Q: What surface of the target does this nanobody cover?

A: It lies across a patch of beta strands and the neighboring loops, including a glycine-rich turn just after a helix. The target is a winged helix-turn-helix domain-containing protein from Oceanospirillaceae.

Q: Here is the target sequence: MKGMKHPNTSTAQRERFLTSLESAGGRGISTLEARNLLDILHPSGRIKELREQGYEITTIWSREQTATREHRVARYVLISESDCDAC

And here is the starting nanobody: QVQLQESGGGLVQAGGSLRLSCAASGRTSSIAMYGWFRQAPGKEREFVAAVRVRRGSTYNADSVKGRFTISRDNAKNTVSLQMNSLKPEDTAVYYCAAYGRTSGEYEADAYWGQGTQVTVSS

Modelled complex:
């Protein structure tokens, strides 16, 4: 049987993002980490969709310094908690 | 607005302990989590630990797991960081952070304290 090799659907991306956000807790996941480690092409779009699904996600802005200028980097933190801690 | 004031920093020998405190004031009802970050000279600010306001769940960075304990005092509206088994690489300015809830909007700002210096000598 011939199948699609490793589709990176928006549903698959949201699932990975949510799992990583749950694990990261207060550290959160940056836009760069989402792209580089989670293979999420458009992190802000996936975050918008997760918020629409009812997840509370806070964006923390941090200042990053380079040789030429300061940049703001988005870091996403899942605020909402599961209703079932033991499940 | 939320105001955060750190205290408890100082100089300590390697292997020693310090307890940091962060007092929160202002409109704290919208805060879902508190955390500690640290920044050493020439390095990016890094996450240390966080605690959720309602459930009290805690999160620690791997580099401090088992050595640092974050806690919250509901009565005093304070957050503490107990730091044990300190190492020279823990030397940094430690910042308290407060994470605002979103109310159906996709952005909320974090609030930051001014920082307190921790120096661990060998």
């Amino acid at each position: 049987m011939k199948g699609m090799k490793h589709p990176n659907t928006s549903t698959a991306q949201r699932e990975r993002f949510l799992t990583s956000l749950e694990s990261a807790g207060g550290r959160g996941i940056s836009t760069l980490e989402a792209r580089n480690l989670l293979d999420i092409l458009h992190p802000s779009g996936r975050i918008k969709e997760l918020r629409e699904q009812g997840y509370e996600i806070t964006t923390i802005w941090s200042r990053e310094q380079t040789a030429t200028r300061e940049h703001r980097v988005a870091r996403y933190v899942l605020i909402s908690e599961s209703d079932c801690d033991a499940c | 607005q939320v105001q955060l004031q750190e205290s408890g920093g100082g100089l300590v020998q390697a292997g020693g302990s310090l307890r940091l405190s962060c007092a929160a004031s202002g409109r704290t009802s919208s805060i879902a989590m508190y955390g500690w970050f640290r920044q050493a000279p020439g390095k990016e600010r890094e996450f240390v630990a966080a605690v959720r306001v309602r459930r009290g769940s805690t999160y620690n960075a791997d580099s401090v797991k088992g050595r640092f304990t974050i806690s919250r005092d509901n009565a005093k509206n304070t957050v503490s960081l107990q730091m044990n088994s300190l190492k020279p690489e823990d030397t940094a300015v430690y910042y308290c952070a407060a994470y605002g809830r979103t109310s159906g909007e996709y952005e909320a700002d974090a609030y930051w304290g001014q920082g307190t210096q921790v120096t661990v000598s060998s």

How should I read the comparisons?

A: All structures, and all verdicts on whether a mutation helps binding, are computed rather than measured. Each step is compared with the parent sequence, the best design up to that point. Numbering runs sequentially along each chain, with no antibody scheme.

Q: What does R55I/Y59Q/Y99A/R101S do?

A: It is predicted to destabilize the complex. In the parent, the binder's Arg55 (CDR2) and Arg101 (CDR3) form salt bridges with target Glu81 and Glu56, and Tyr59 (CDR2) rests on target Gly25. Tyr99 (CDR3) hydrogen-bonds to the backbone of target Gly26 and lies against Ile60, Val77 and Ile79. Two charges and two rings go at once, and the variant has no reliable pose, so the blame cannot be divided.

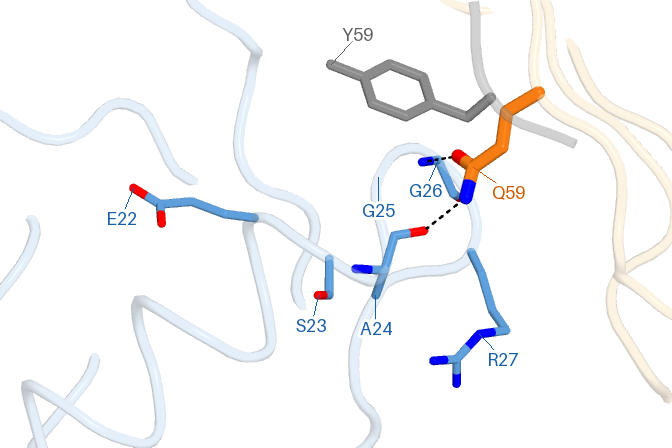
Y59Q is shown beside target Ala24, Gly25 and Gly26, with the old side chain gray, the new one orange and target residues blue. Throughout, dashed lines are the polar contacts of just the one model drawn; a bond that most other predictions lack is treated as absent in the text.

Q: And S57T/Y99Q/Y106N/D109T?

A: This is predicted to destabilize the complex greatly. Binder Ser57, Tyr106 and Asp109 only graze the target, so the loss of the well-packed Tyr99 ring is the likeliest cause, though the variant cannot be placed with confidence.

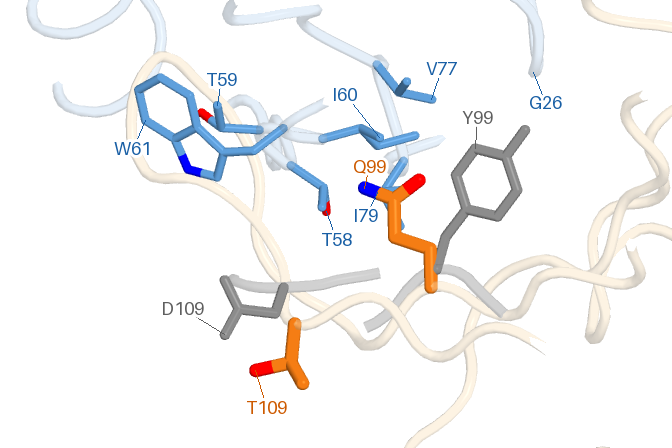
Y99Q and D109T are laid onto the parent's pose near target Gly26, Thr59, Ile60 and Trp61.

Q: What about D109A alone, in CDR3?

A: It is predicted to stabilize the complex and joins the parent sequence. The aspartate skims target Thr59 and Trp61, while alanine skims Thr58 and Ile79. Binder Met33 gains packing on target Gly25, and binder Gly100 loses a backbone hydrogen bond to target Thr58. Shedding a charge with no partner on the target may be what helps.

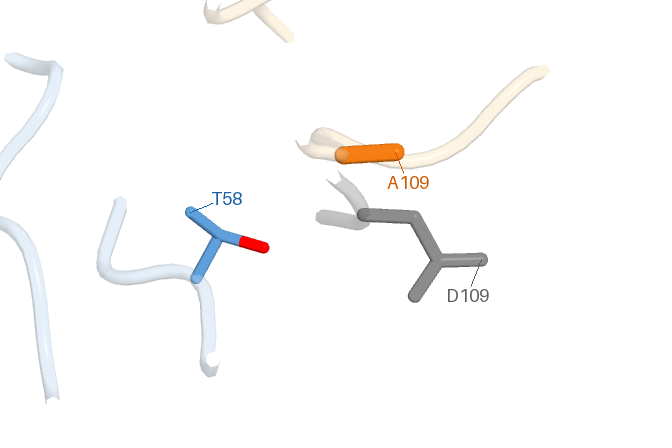
D109A appears near target Thr58, with the old binder laid onto the new pose.

Q: How does Y59K/G100D fare?

A: The prediction is a strongly destabilized complex, with no dependable pose. Lysine replaces a ring lying on target Ala24 and Gly25, and aspartate puts a charge where glycine sits close to the target's hydrophobic Ile79. Either could be responsible.

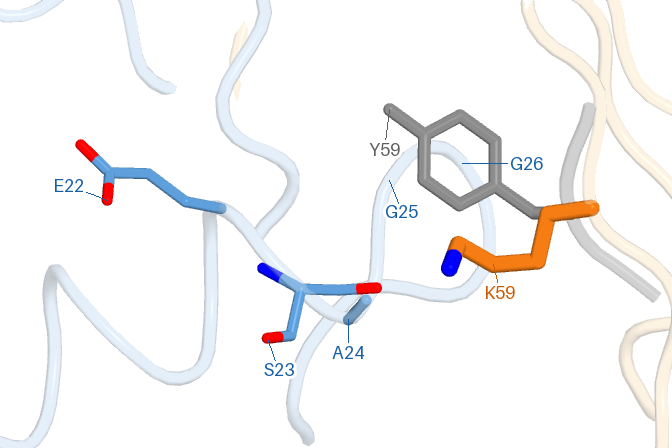
Y59K is overlaid on the parent's pose beside target Ala24 and Gly25.

Q: What happens with A110V, in CDR3?

A: Valine is predicted to stabilize the complex, and it is carried forward. Alanine hardly reaches target Thr58 and Ile60, whereas valine packs against Ile60. That hydrophobic contact plausibly outweighs the loss of the salt bridge between binder Arg55 and target Glu81.

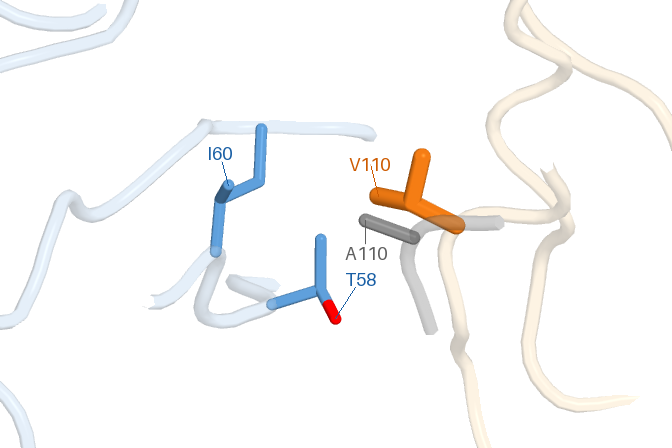
A110V is shown with target Thr58 and Ile60.

Q: And Y34M/V53W/G100Y/T102G?

A: Together they are predicted to stabilize the complex, so all four enter the parent sequence. The contacts do not explain why. Binder positions 34 (CDR1) and 53 (CDR2) have no consistent target contact before or after, and position 100 still only brushes target Ile79. In CDR3, Gly102 keeps the backbone hydrogen bond to target Glu56 but loses threonine's additional bond to it.

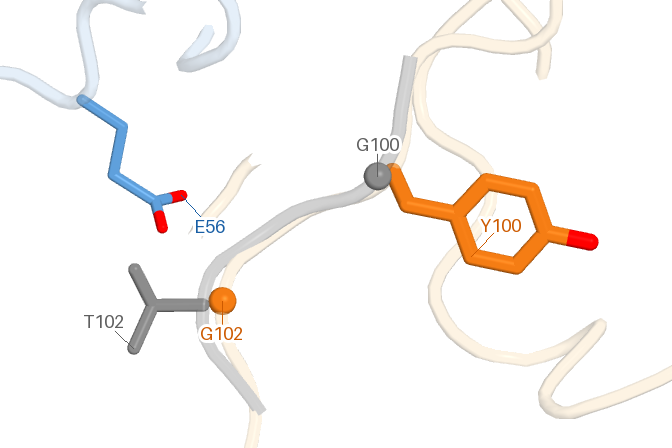
T102G and G100Y are shown with target Glu56.

Q: What comes of R55L/V110I?

A: Predicted stability is essentially unchanged, and the parent stays. Binder Ile110 reaches target Thr58 and Val77 as well as Ile60, but Leu55 gives up arginine's packing on target Glu81 and its salt bridge, now with Asp85. A gain and a loss may be cancelling.

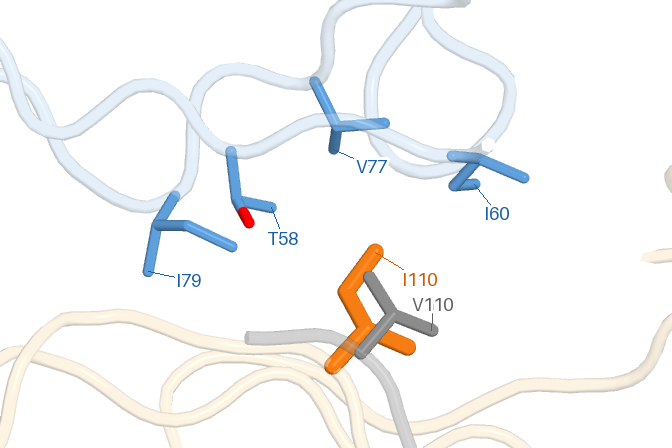
V110I is shown among target Thr58, Ile60, Val77 and Ile79.

Q: What about A32V/R52K/Y99E/A108R?

A: This step is predicted to destabilize the complex severely, leaving no trustworthy pose. Binder Ala32, Arg52 and Ala108 make only glancing contacts in the parent. Suspicion falls on Y99E, which would bring a carboxylate to the nonpolar target residues Val77 and Ile79.

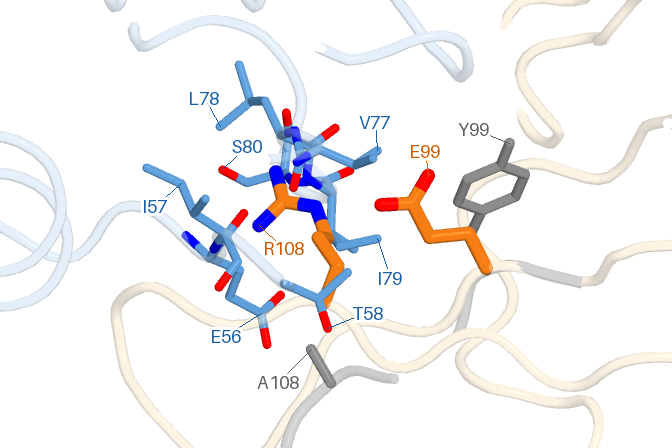
Y99E and A108R are laid onto the parent's pose near target Glu56, Val77 and Ile79.

Q: And Y99V by itself?

A: That alone is predicted to destabilize the complex greatly, and the pose becomes uncertain. Valine is hydrophobic, but it has no hydroxyl to offer target Gly26 and is probably too short to span from there to Val77 and Ile79.

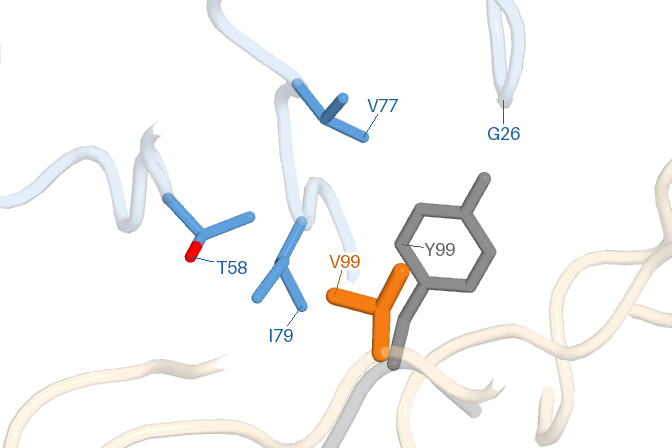
Y99V is shown with target Gly26, Thr58, Val77 and Ile79.

Q: What does Y59Q/V110H do?

A: The pair is predicted to stabilize the complex and is kept. Binder Gln59 retains tyrosine's packing on target Ala24 and Gly25, though not Ser23, and adds a hydrogen bond to the Gly26 backbone. Binder His110 still meets target Ile60 and now both packs against and hydrogen-bonds to Thr58. In the framework, Glu44 also gains a bond to the backbone of target Arg63 and escapes the like charge of Glu64. Both mutations seem to add polar bonding to existing packing, but their shares are unknown.

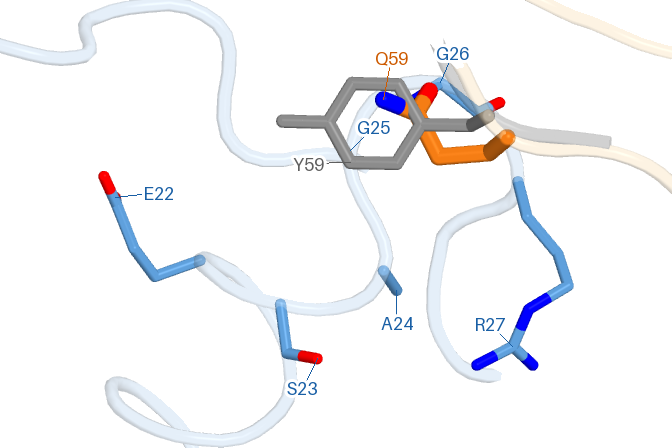
Y59Q is shown along target Glu22 through Arg27.

Q: How about R55N/Y99G?

A: A large destabilization is predicted, with no reliable pose. The binder loses the arginine that now pairs with target Glu22, along with the whole side chain that links target Gly26 to Thr58, Ile60, Val77 and Ile79.

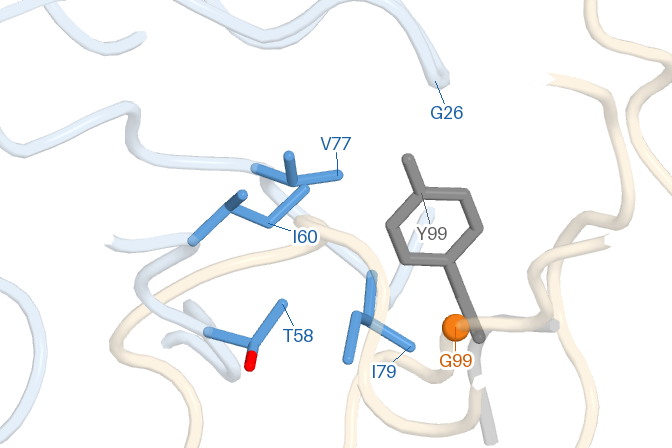
Y99G is overlaid on the parent's pose near target Gly26, Ile60, Val77 and Ile79.

Q: And Y99R?

A: Arginine is predicted to destabilize the complex sharply, and the binder cannot be confidently placed. It has ample length, but a flexible, charged side chain is probably a poor substitute for a ring on this largely nonpolar patch.

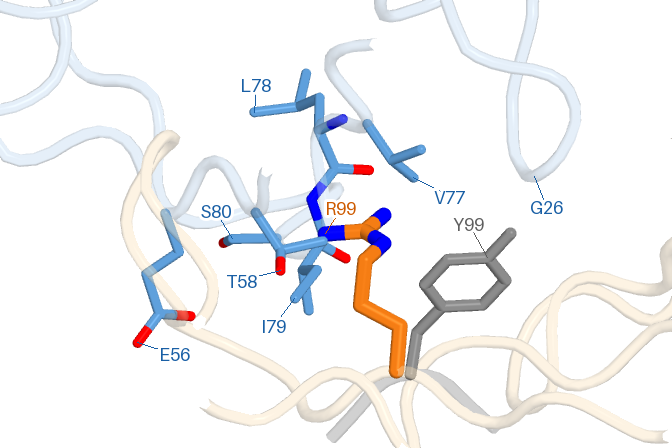
Y99R is laid onto the parent's pose near target Gly26, Glu56, Val77 and Ile79.

Q: What about Y99L?

A: It too is predicted to destabilize the complex greatly. Leucine keeps contact with target Thr58 and Val77 but loses Ile60, Ile79 and Gly26, including the hydrogen bond. Hydrophobicity alone appears insufficient here.

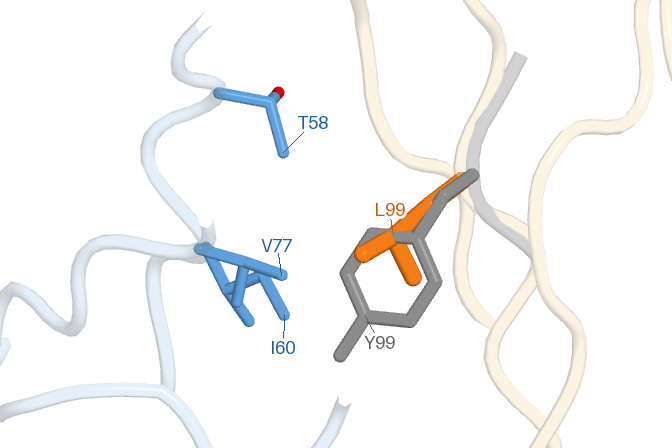
Y99L appears with target Thr58, Ile60 and Val77, with the old binder laid onto the new pose.

Q: What follows from A32F/R52K/Y99N/R101H?

A: The complex is predicted to be heavily destabilized, without a dependable pose. In the parent, binder Ala32 sits against target Ile79, binder Arg52 bonds to the backbone of target Glu22, and binder Arg101 makes only faint contact. Losing Tyr99 could suffice, so little can be inferred about the other three.

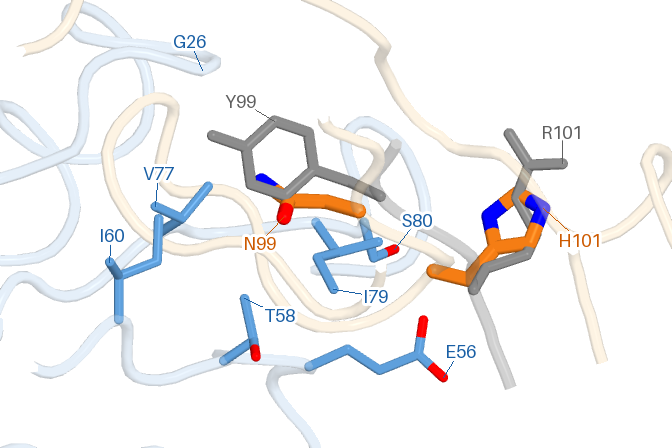
Y99N and R101H are overlaid on the parent's pose near target Gly26, Glu56 and Ile79.

Q: And A50Q/R55K, both in CDR2?

A: They are predicted to destabilize the complex. Binder Gln50 keeps alanine's contact with target Gly26, bonds to its backbone and reaches Gly25. However, Lys55 loses the salt bridge to target Glu22 and scarcely meets Glu81, while binder Ala32 and Phe37 lose their packing on target Ile79 and Ile60. Lysine may lack arginine's reach, or the larger glutamine may shift the binder.

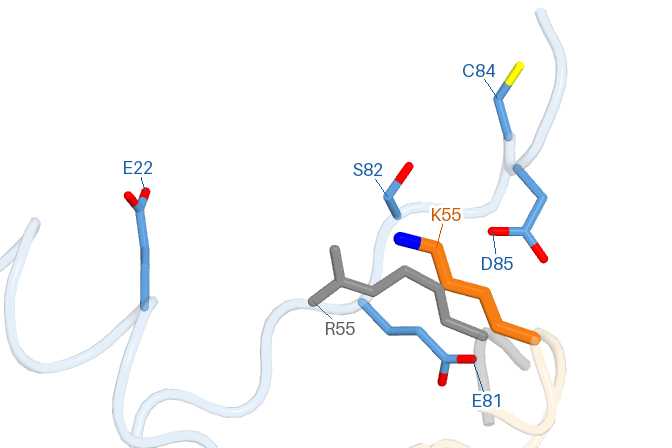
R55K is shown with target Glu22, Glu81 and Asp85.

Q: What does G102T do?

A: Restoring threonine is predicted to destabilize the complex strongly. Glycine's backbone hydrogen bond to target Glu56 gives way to a faint contact, and new packing of binder Tyr106 on target Arg51 does not compensate. Threonine makes that bond in an earlier parent, so the present CDR3 may need a backbone shape that glycine adopts more easily.

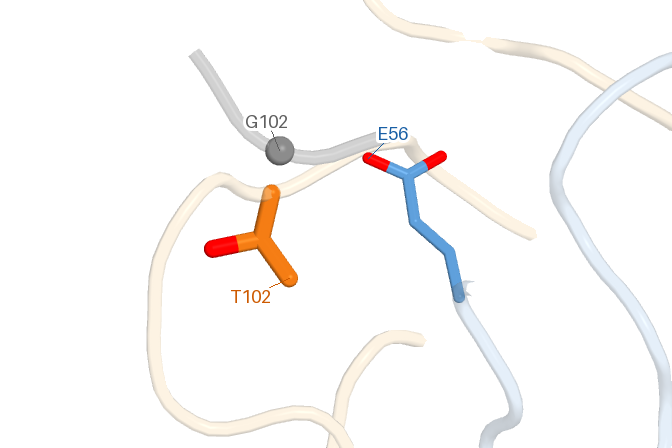
G102T is shown beside target Glu56.

Q: How does A32S/Y99W/A109T/H110Y fare?

A: It is predicted to destabilize the complex by a wide margin. Binder Ser32 and Tyr110 gain bonds to the target backbone at Ile79 and Thr59, and position 109 stays peripheral. Binder Trp99 keeps most of tyrosine's packing but loses the bond to target Gly26, while Tyr110 loses histidine's bond to target Thr58. Those particular bonds may matter more than the new ones, though no mutation is isolated.

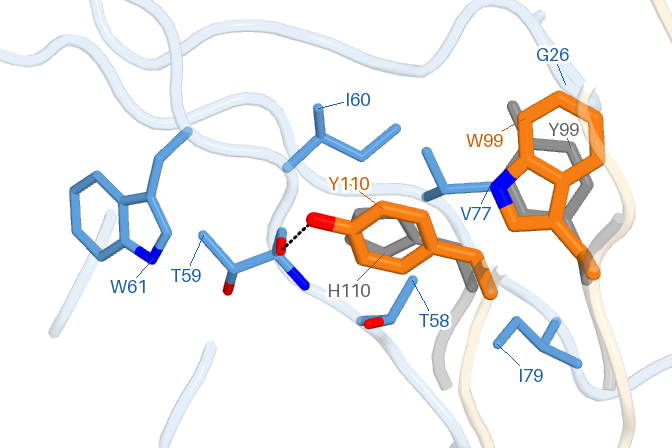
Y99W and H110Y are shown with target Gly26, Thr58, Thr59 and Ile60.

Q: And H110A?

A: Alanine is predicted to destabilize the complex. It cannot make histidine's hydrogen bond to target Thr58 and only grazes Thr58 and Ile60, which suggests that histidine's bonding and bulk are useful here.

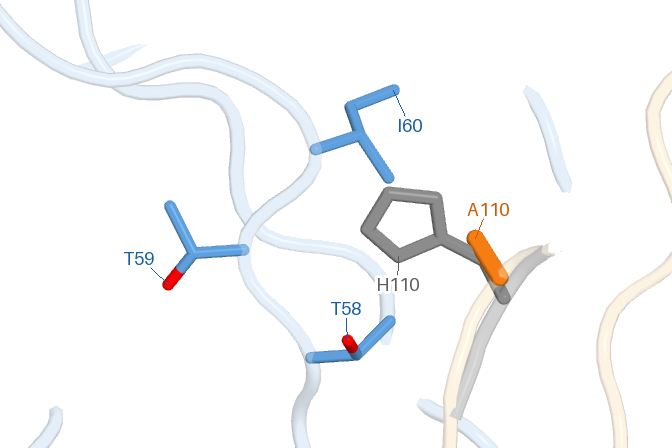
H110A is shown with target Thr58, Thr59 and Ile60.

Q: Which design comes out best overall?

A: The one carrying Y34M/V53W/Y59Q/G100Y/T102G/D109A/A110H, which is predicted to form a far more stable complex than the starting nanobody. Its sequence is: QVQLQESGGGLVQAGGSLRLSCAASGRTSSIAMMGWFRQAPGKEREFVAAVRWRRGSTQNADSVKGRFTISRDNAKNTVSLQMNSLKPEDTAVYYCAAYYRGSGEYEAAHYWGQGTQVTVSS

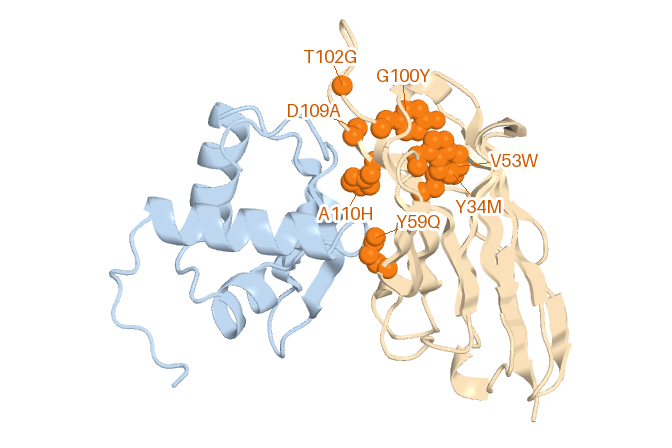
The whole final complex is shown with the target pale blue, the binder pale orange and the side chains that differ from the start as orange spheres.

Q: So what does this target want from a binder?

A: The predictions favor tyrosine at binder position 99, bonding to the backbone of target Gly26 while covering Thr58, Ile60, Val77 and Ile79. At binder position 110 they favor enough bulk to reach target Ile60, with histidine also bonding to Thr58. Alongside that histidine, Gln59 suits the exposed backbone of the target's glycine-rich turn. Glycine is preferred at 102 in the final CDR3, where its backbone meets target Glu56, and alanine is preferred to aspartate at 109. Binder Arg55 seems worth keeping near the target's acidic residues, though it is never changed alone. Framework Phe37 and Trp112 add packing on target Ile60, and Phe47 covers the turn.

Above all, the predictions argue against replacing Tyr99, even with another hydrophobic residue. They also disfavor alanine at 110 and a return to threonine at 102, and they suggest that a new hydrogen bond is no bargain when established contacts are lost with it.